# Design review: a nanobody against a Paenibacillus DUF3221 protein

The target was a DUF3221 domain-containing protein from Paenibacillus, and the starting design was a 112-residue nanobody. Every structure and binding outcome here was computed, and none was measured.

Target sequence: MKQSGTGERVLKKIIAAWLFMCMLTACTGPTSGGGDITILDKQLIGSTYWIVAEKTHSKEEGPVKIKVDNENTWNLLEVGRTYLSTYSYKSLDKGAKLLSVRHINEGQSATK

Starting design: EVQLVESGGGLVQAGGSLRLSCVASGILVSTSVLAWYRQPPGNERDWVATIIKKRKLYADSVKGRFTVSRDNAKNTLYLQMNSLEPEDTATYYCWDYWNYIWGQGTLVTVSS

A model of the two together, with the target as the first chain:
Amino acid sequence: MKQSGTGERVLKKIIAAWLFMCMLTACTGPTSGGGDITILDKQLIGSTYWIVAEKTHSKEEGPVKIKVDNENTWNLLEVGRTYLSTYSYKSLDKGAKLLSVRHINEGQSATK
Amino acid sequence: EVQLVESGGGLVQAGGSLRLSCVASGILVSTSVLAWYRQPPGNERDWVATIIKKRKLYADSVKGRFTVSRDNAKNTLYLQMNSLEPEDTATYYCWDYWNYIWGQGTLVTVSS
């Protein structure tokens, strides 16, 4: 019965190679961004929910396109409002994915 | 099938003006989110201006000198560039946020 000796050595080599490959791919993984964003437009294209937003503190980079995976979150985002957000991307000109979004303490238009 | 074609670039002296055109086909300029970007020689592509519905957004480096506009009847996006500086020398591109479409670019050279 040969379950442990040879199998463990091969498995360790496979795991080591896999970890090395993961380290290489992890170096090319997505970048996180965040800060205050103002919603400029919203679009549903196919089955994908998108927003275009202006980064309040980084206007020189221009507006970004951000994918919103959650339909309810997308429905609640209001054009013209500013939110505190985080998002991930490989390249901002190819779009980002929304990770989190919340109202800013000052309130925008909903408070009277 | 979606195409953006830029024109109007050329050589101009510092302090001069140019108007760039981006003629669209396969989309309606009136309902699109469109931008101008520029790529200086040997550098990365930089954001210049974006038009979203009735909002016009500009990079700080061009604010007050450049005006983005559109003519819905001609399905054309414009960039009016005034008070040109040598630092404005670049290939200028039209960009469609929703279709991920670039034009082929038009070269602007500003001599001092």
């Amino acid at each position: 019965m040969k379950q442990s000796g040879t199998g463990e050595r091969v498995l360790k080599k496979i795991i080591a190679a896999w970890l090395f490959m993961c380290m290489l791919t992890a170096c090319t993984g997505p970048t996180s961004g965040g800060g205050d964003i103002t919603i400029l437009d919203k679009q549903l294209i196919g089955s994908t929910y998108w927003i275009v937003a202006e980064k309040t503190h980084s206007k020189e980079e221009g507006p970004v396109k951000i994918k919103v995976d959650n339909e309810n979150t997308w429905n609640l985002l209001e054009v013209g409002r500013t939110y505190l957000s985080t998002y991930s991307y490989k390249s901002l000109d190819k779009g980002a994915k929304l990770l989190s979004v919340r109202h800013i303490n000052e309130g925008q238009s909903a408070t009277k | 099938e979606v195409q953006l074609v830029e024109s109007g670039g050329g050589l101009v002296q510092a302090g001069g003006s140019l108007r760039l055109s981006c003629v669209a086909s396969g989309i309606l300029v009136s309902t699109s989110v469109l931008a101008w970007y520029r790529q200086p020689p040997g550098n990365e592509r930089d954001w210049v201006a974006t038009i979203i519905k009735k909002r016009k957004l500009y990079a700080d480096s061009v604010k007050g000198r450049f005006t983005v506009s559109r003519d819905n009847a001609k399905n054309t996006l414009y960039l009016q560039m005034n008070s040109l500086e040598p630092e404005d020398t670049a290939t200028y591109y039209c960009w469609d946020y929703w279709n991920y479409i670039w034009g082929q670019g038009t070269l602007v050279t500003v001599s001092s």

Numbering runs sequentially along each chain, without an antibody numbering scheme.

The nanobody's CDR3 lay across the target's strands, with Trp98 on a patch around target Trp50, Tyr97 along target Pro63 and Lys65, and Tyr100 reaching target Lys94. CDR2 covered target Leu40 and Asp41. Framework Trp47 rested on target Glu60 through Pro63, while framework Asp60 hydrogen-bonded to the backbone of Glu60, close to its like charge.

Each trial altered the best design so far, the incumbent, and was compared with it.

## Trial 1

The changes were p.Ile52Val in CDR2 and p.Tyr97Trp and p.Tyr100Ser in CDR3. Ile52 had touched target Leu40 and Asp41. Tyr97 had contacted target Val52, Pro63 and Lys65, and Tyr100 had hydrogen-bonded to target Lys65 and the Lys94 backbone.

The combination was predicted to be tolerated, and the incumbent stayed. The valine kept both neighbors, Trp97 lay on target Pro63 through Lys65 without the old hydrogen bonds, and Ser100 only grazed Lys65. Gains and losses may have offset each other.

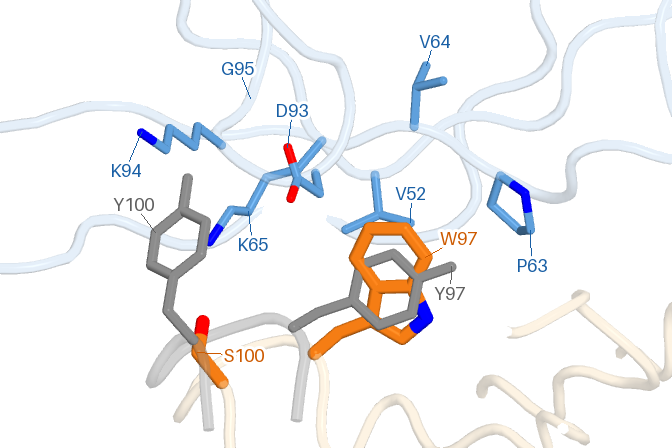
Changes p.Tyr97Trp and p.Tyr100Ser near target Pro63, Lys65 and Lys94, with old side chains gray, new ones orange and target residues blue. In every panel, a dashed line is a polar contact in that particular model; the text goes by what most predictions agree on, which may be fewer bonds.

## Trial 2

This trial combined p.Thr50Ser, p.Ile52Leu and p.Leu57Pro in CDR2. Thr50 had rested on target Pro63 and Ile52 on target Leu40 and Asp41, while Leu57 had only skimmed the surface.

The calculation disfavored the set. Ser50 kept its contact, but Leu52 lost target Asp41. The binder's Lys53 also lost its salt bridge to Asp41, although Arg55 gained one to target Glu54. Proline's constrained backbone or leucine's different branching may have shifted the loop.

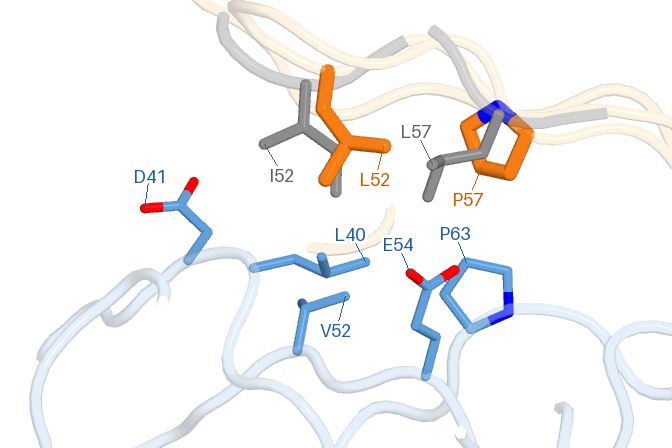
Changes p.Ile52Leu and p.Leu57Pro near target Leu40, Asp41, Glu54 and Pro63.

## Trial 3

The single change was p.Trp98Tyr in CDR3. The tryptophan had covered target Asp41, Gln43, Ile45, Trp50, Val52 and Lys65.

The variant was predicted to bind more tightly and became the incumbent. Tyr98 hydrogen-bonded to Asp41 and kept the rest of the patch, and the binder's Tyr100 gained a hydrogen bond to the backbone of target Gly95. The smaller ring may have fitted this largely nonpolar patch better, with the new bonds possibly contributing.

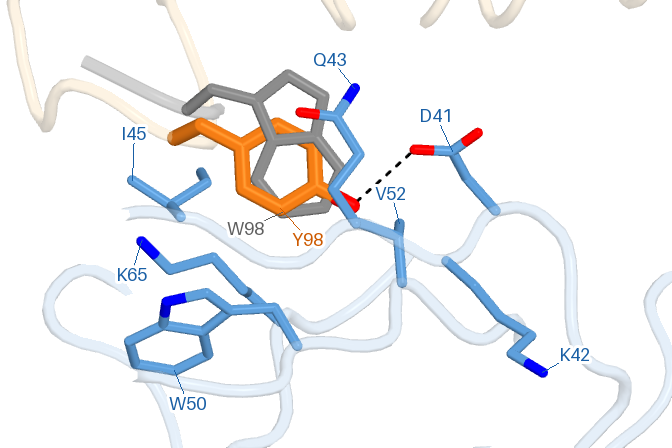
Change p.Trp98Tyr among target Asp41, Gln43, Ile45, Trp50, Val52 and Lys65.

## Trial 4

Here p.Tyr97Trp was tested alone. Tyr97 had lain against target Val52 and Pro63, hydrogen-bonding to the Pro63 backbone and, through its own backbone, to target Lys65.

Much weaker binding was predicted. Trp97 added contact with target Val64 but lost the Pro63 hydrogen bond, and the binder's Tyr98 came away from target Trp50. The larger ring may have displaced its neighbor. Its tolerance in trial 1, alongside Trp98 and other changes, suggested that the cost depended on context.

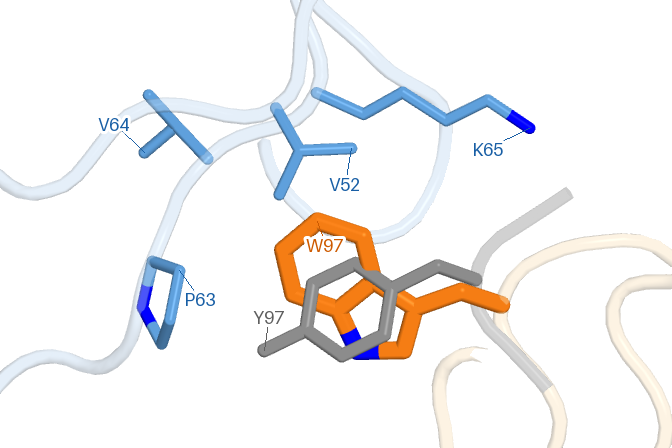
Change p.Tyr97Trp beside target Val52, Pro63, Val64 and Lys65.

## Trial 5

Change p.Tyr98Ile replaced the ring that had bonded to target Asp41 and covered target Gln43, Ile45, Trp50, Val52 and Lys65.

It was predicted to be damaging. Ile98 reached only Gln43 and Ile45, and the binder's Tyr100 lost its hydrogen bonds to target Lys65 and Gly95. Hydrophobicity alone was apparently insufficient, since a short, branched side chain could not span the patch as a flat ring did.

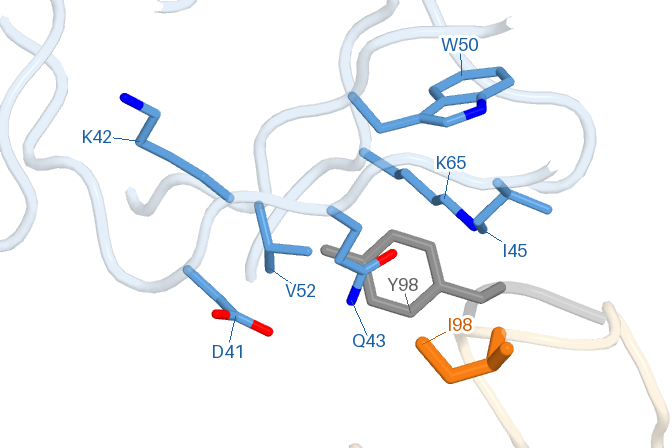
Change p.Tyr98Ile with target Asp41, Gln43, Ile45, Trp50, Val52 and Lys65.

## Trial 6

This trial joined p.Tyr98Ile to p.Arg55Glu and p.Ala59Gly in CDR2. Tyr98 had spanned the patch around target Trp50, Arg55 had leaned on target Leu40, and Ala59 had brushed target Lys59 and Glu60.

The calculation strongly disfavored the result. Neither Glu55 nor Gly59 held a lasting contact, and Ile98 again left Trp50 uncovered. The drop exceeded that for isoleucine alone, so the CDR2 changes probably added to it, perhaps by bringing negative charge toward target Asp41 and Glu54 or by loosening the backbone.

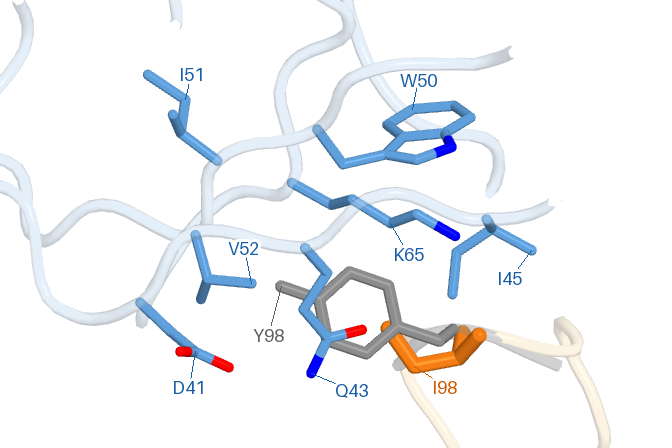
Change p.Tyr98Ile near target Gln43, Ile45, Trp50 and Lys65.

## Trial 7

The changes were p.Thr50Asp, p.Ile52Leu and p.Tyr97Trp. Thr50 and Tyr97 had both touched target Pro63, and Ile52 had met target Leu40 and Asp41.

This design was predicted to bind far more weakly. It could not be placed reliably on the target, so its contacts offered no explanation. Trp97 had already been costly in this incumbent, and an aspartate against nonpolar Pro63 may have added a penalty for burying charge.

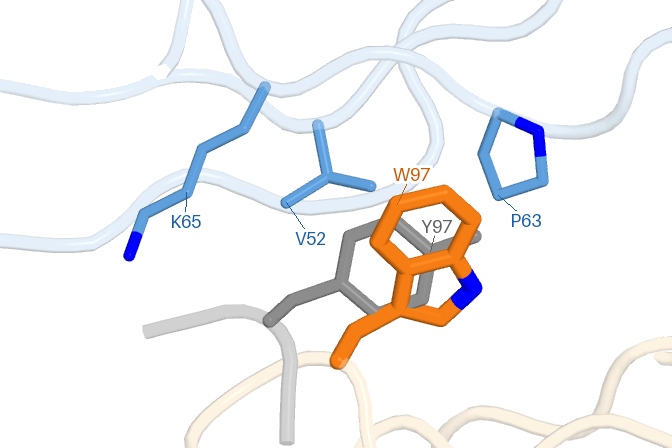
Change p.Tyr97Trp with target Val52, Pro63 and Lys65.

## Trial 8

Change p.Tyr97Glu put an acid in place of the ring that had contacted target Val52 and Pro63 and bonded to the Pro63 backbone.

Predicted binding weakened. Glu97 touched Val52 and hydrogen-bonded to the backbone of target Lys65, but it lost Pro63 and formed no salt bridge. Together with trial 4, this suggested that tyrosine's particular size and hydroxyl suited the position.

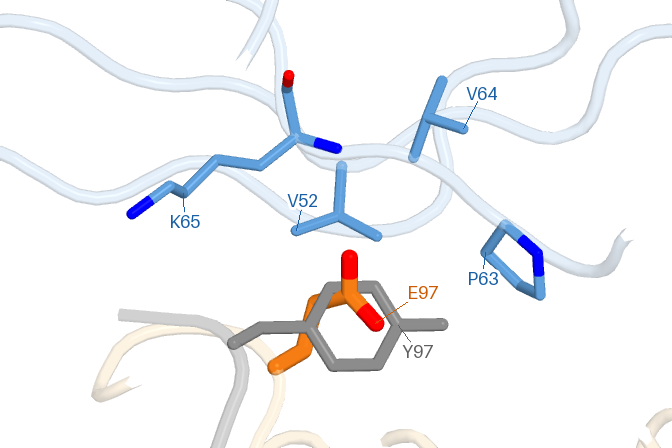
Change p.Tyr97Glu beside target Val52, Pro63, Val64 and Lys65.

## Trial 9

Change p.Thr50Phe enlarged a CDR2 residue that had touched only target Pro63.

The calculation had no clear preference, and the incumbent remained. Phe50 also reached target Leu40 and Val52, but the binder's Ile52 lost Leu40 and its Lys53 lost the salt bridge to target Asp41. The added packing seemed to come at the expense of existing contacts.

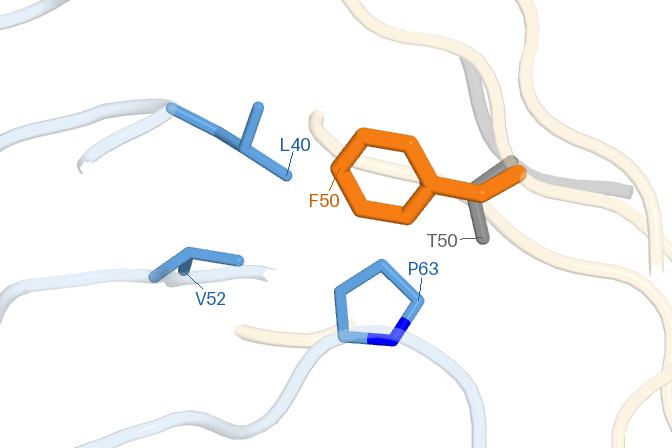
Change p.Thr50Phe near target Leu40, Val52 and Pro63.

## Trial 10

Change p.Tyr100Phe removed a hydroxyl from CDR3. Tyr100 had rested on target Lys65, Asp93 and Lys94, hydrogen-bonding to Lys65 and to the backbones of Lys94 and Gly95.

Predicted binding was essentially unchanged, so the change was not kept. Phe100 lay against target Trp50, Lys65 and Lys94 without those bonds. They may have been worth little, as is common where water competes, or the new Trp50 contact may have compensated.

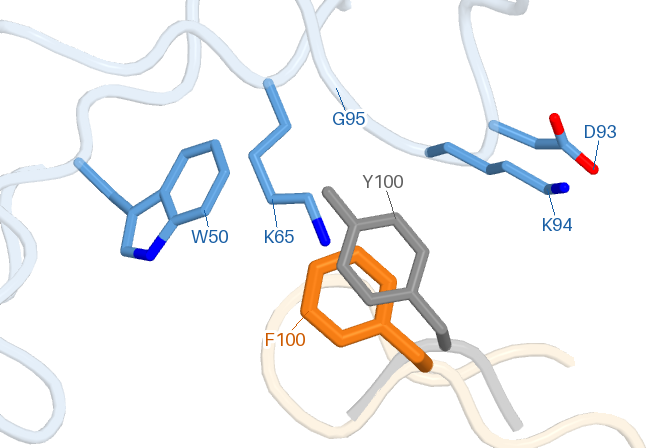
Change p.Tyr100Phe among target Trp50, Lys65, Asp93, Lys94 and Gly95.

## Trial 11

This trial combined p.Arg55Lys and p.Tyr58Trp in CDR2 with p.Tyr98Phe. Arg55 had touched target Leu40, Tyr58 had grazed target Lys59, and Tyr98 had covered the target's Trp50 patch while bonding to Asp41.

Favored by the calculation, this design became the incumbent. Phe98 kept the packing without the Asp41 bond, Lys55 only brushed Leu40, and Trp58 had no persistent contact. The binder's Trp95 now touched target Asp93, but so it had in weaker designs. The ring at position 98 apparently mattered more than its hydroxyl, though no single change could be credited.

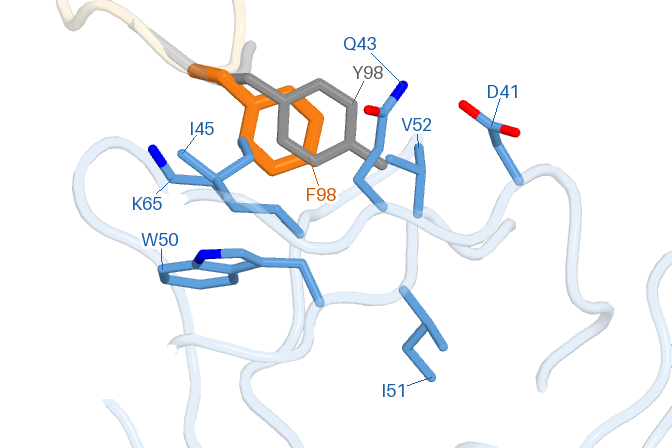
Change p.Tyr98Phe with target Asp41, Gln43, Ile45, Trp50, Val52 and Lys65.

## Trial 12

The changes were p.Leu57Phe, p.Tyr97Leu and p.Phe98Leu. Leu57 had rested on target Leu40, Tyr97 had engaged target Pro63 and Lys65, and Phe98 had covered the target's Trp50 patch.

Together they were predicted to be damaging. Phe57 kept Leu40, but Leu97 left Pro63 for target Val52, Val64 and Lys65. Leu98 packed only against target Gln43, with a backbone hydrogen bond to Lys65. Loss of the CDR3 rings was the likely cause, in keeping with trials 5 and 8.

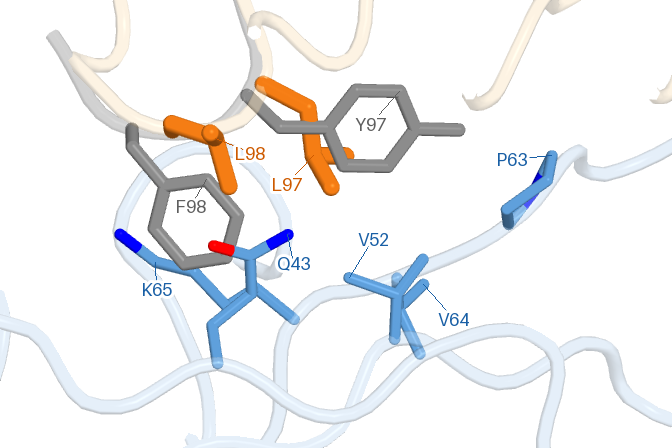
Changes p.Phe98Leu and p.Tyr97Leu near target Gln43, Val52, Pro63 and Lys65, with the old binder superposed on the new pose.

## Trial 13

Change p.Thr31Asn altered a CDR1 residue that had made glancing contact with target Gln43.

It was predicted to be neutral, and the incumbent stood. Asn31 made no regular contact, so exchanging small polar residues at this edge probably had little to affect.

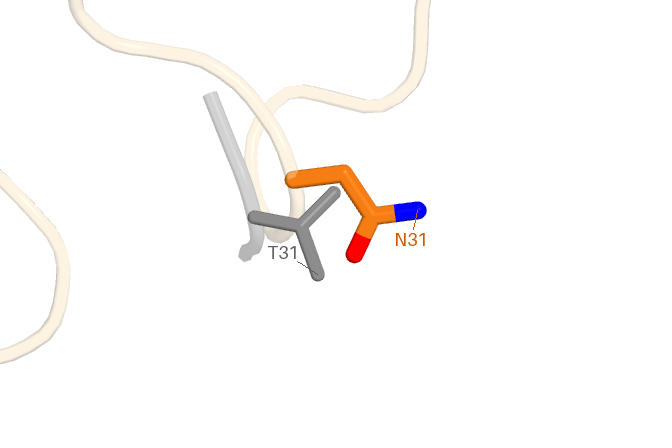
Change p.Thr31Asn, with no target residue near enough to be drawn.

## Trial 14

This trial combined p.Lys53Leu, p.Tyr97Trp and p.Phe98Gly. Lys53 had formed a salt bridge with target Asp41, Tyr97 had bonded to target Pro63 and Lys65, and Phe98 had occupied the target's Trp50 patch.

The calculation disfavored it heavily and settled on no dependable pose. Leucine could not form the salt bridge, glycine had no side chain to cover the patch, and Trp97 had been costly before. Their shares of the loss could not be separated.

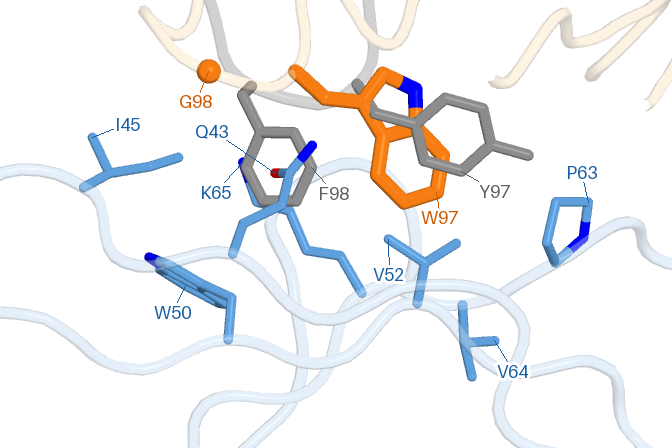
Changes p.Tyr97Trp and p.Phe98Gly with target Ile45, Trp50, Val52, Pro63 and Lys65.

## Trial 15

The changes were p.Ser32Ala in CDR1 and p.Tyr100Glu. Ser32 had made no stable contact, whereas Tyr100 had lain against target Lys65 and Lys94 and hydrogen-bonded to both.

The pair was predicted to be advantageous and became the incumbent. Ala32 stayed clear of the target, while Glu100 formed salt bridges with both lysines. Charge pairing was the likeliest source of the gain, although an indirect effect of Ala32 could not be excluded.

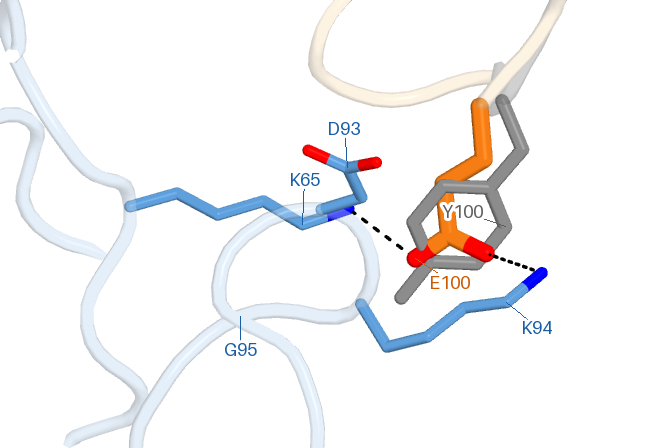
Change p.Tyr100Glu near target Lys65, Asp93, Lys94 and Gly95.

## Trial 16

This trial paired p.Val29Leu in CDR1 with p.Phe98Tyr. Val29 had had no consistent contact, and Phe98 had covered target Gln43, Ile45, Trp50, Val52 and Lys65.

The variant was predicted to bind more weakly and was not kept. Leu29 remained off the interface, and Tyr98 restored the hydrogen bond to target Asp41. However, the binder's Ile52, Leu57 and Glu100 lost packing against target Val52, Leu40 and Lys94, respectively. Either change could have shifted the fit. As in trial 11, the Asp41 hydrogen bond did not accompany the preferred design.

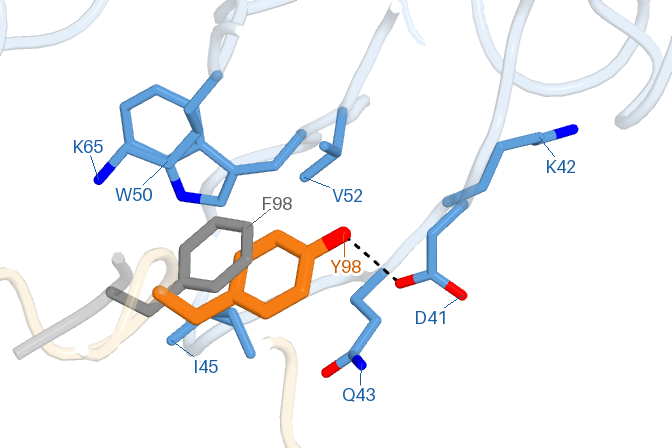
Change p.Phe98Tyr among target Asp41, Gln43, Ile45, Trp50, Val52 and Lys65.

## The final design and what the target wants

The best design came from trial 15. Relative to the start, it carried p.Ser32Ala, p.Arg55Lys, p.Tyr58Trp, p.Trp98Phe and p.Tyr100Glu. It was predicted to bind far more tightly, with a confidently modelled interface.

Final design: EVQLVESGGGLVQAGGSLRLSCVASGILVSTAVLAWYRQPPGNERDWVATIIKKKKLWADSVKGRFTVSRDNAKNTLYLQMNSLEPEDTATYYCWDYFNEIWGQGTLVTVSS

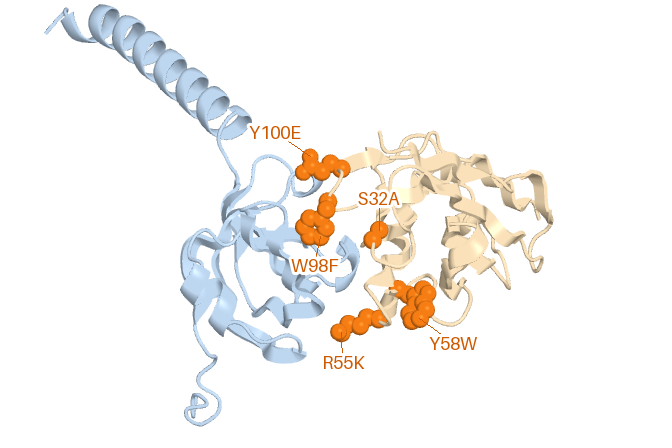
The final complex, with the target pale blue, the binder pale orange and side chains that differ from the start shown as orange spheres.

The predictions favored an interface centered on CDR3. Binder position 98 called for a single aromatic ring across target Gln43, Ile45, Trp50, Val52 and Lys65. Tyrosine beat tryptophan directly, and phenylalanine was preferred to tyrosine in trials that included other changes. Position 97 did best as tyrosine, lying on target Pro63 and bonding to its backbone. Position 100 accepted several side chains, but the best design placed glutamate there, between target Lys65 and Lys94.

Around this core, the favored design kept nonpolar Ile52 and Leu57 against target Leu40, Lys53 paired with target Asp41, and Lys55 bonded to the Leu40 backbone. Binder Thr50 and Trp47 rested on target Pro63. Trp47 and Asp60 were never varied, so their importance remained untested.

The predictions argued against aliphatic residues or glycine at binder position 98, and against glutamate, leucine or, in most settings, tryptophan at 97. Acids at positions 50 and 55 and proline at 57 appeared only in disfavored combinations and remained suspect. Extra contacts were no guarantee of a predicted gain, especially when neighboring residues lost theirs.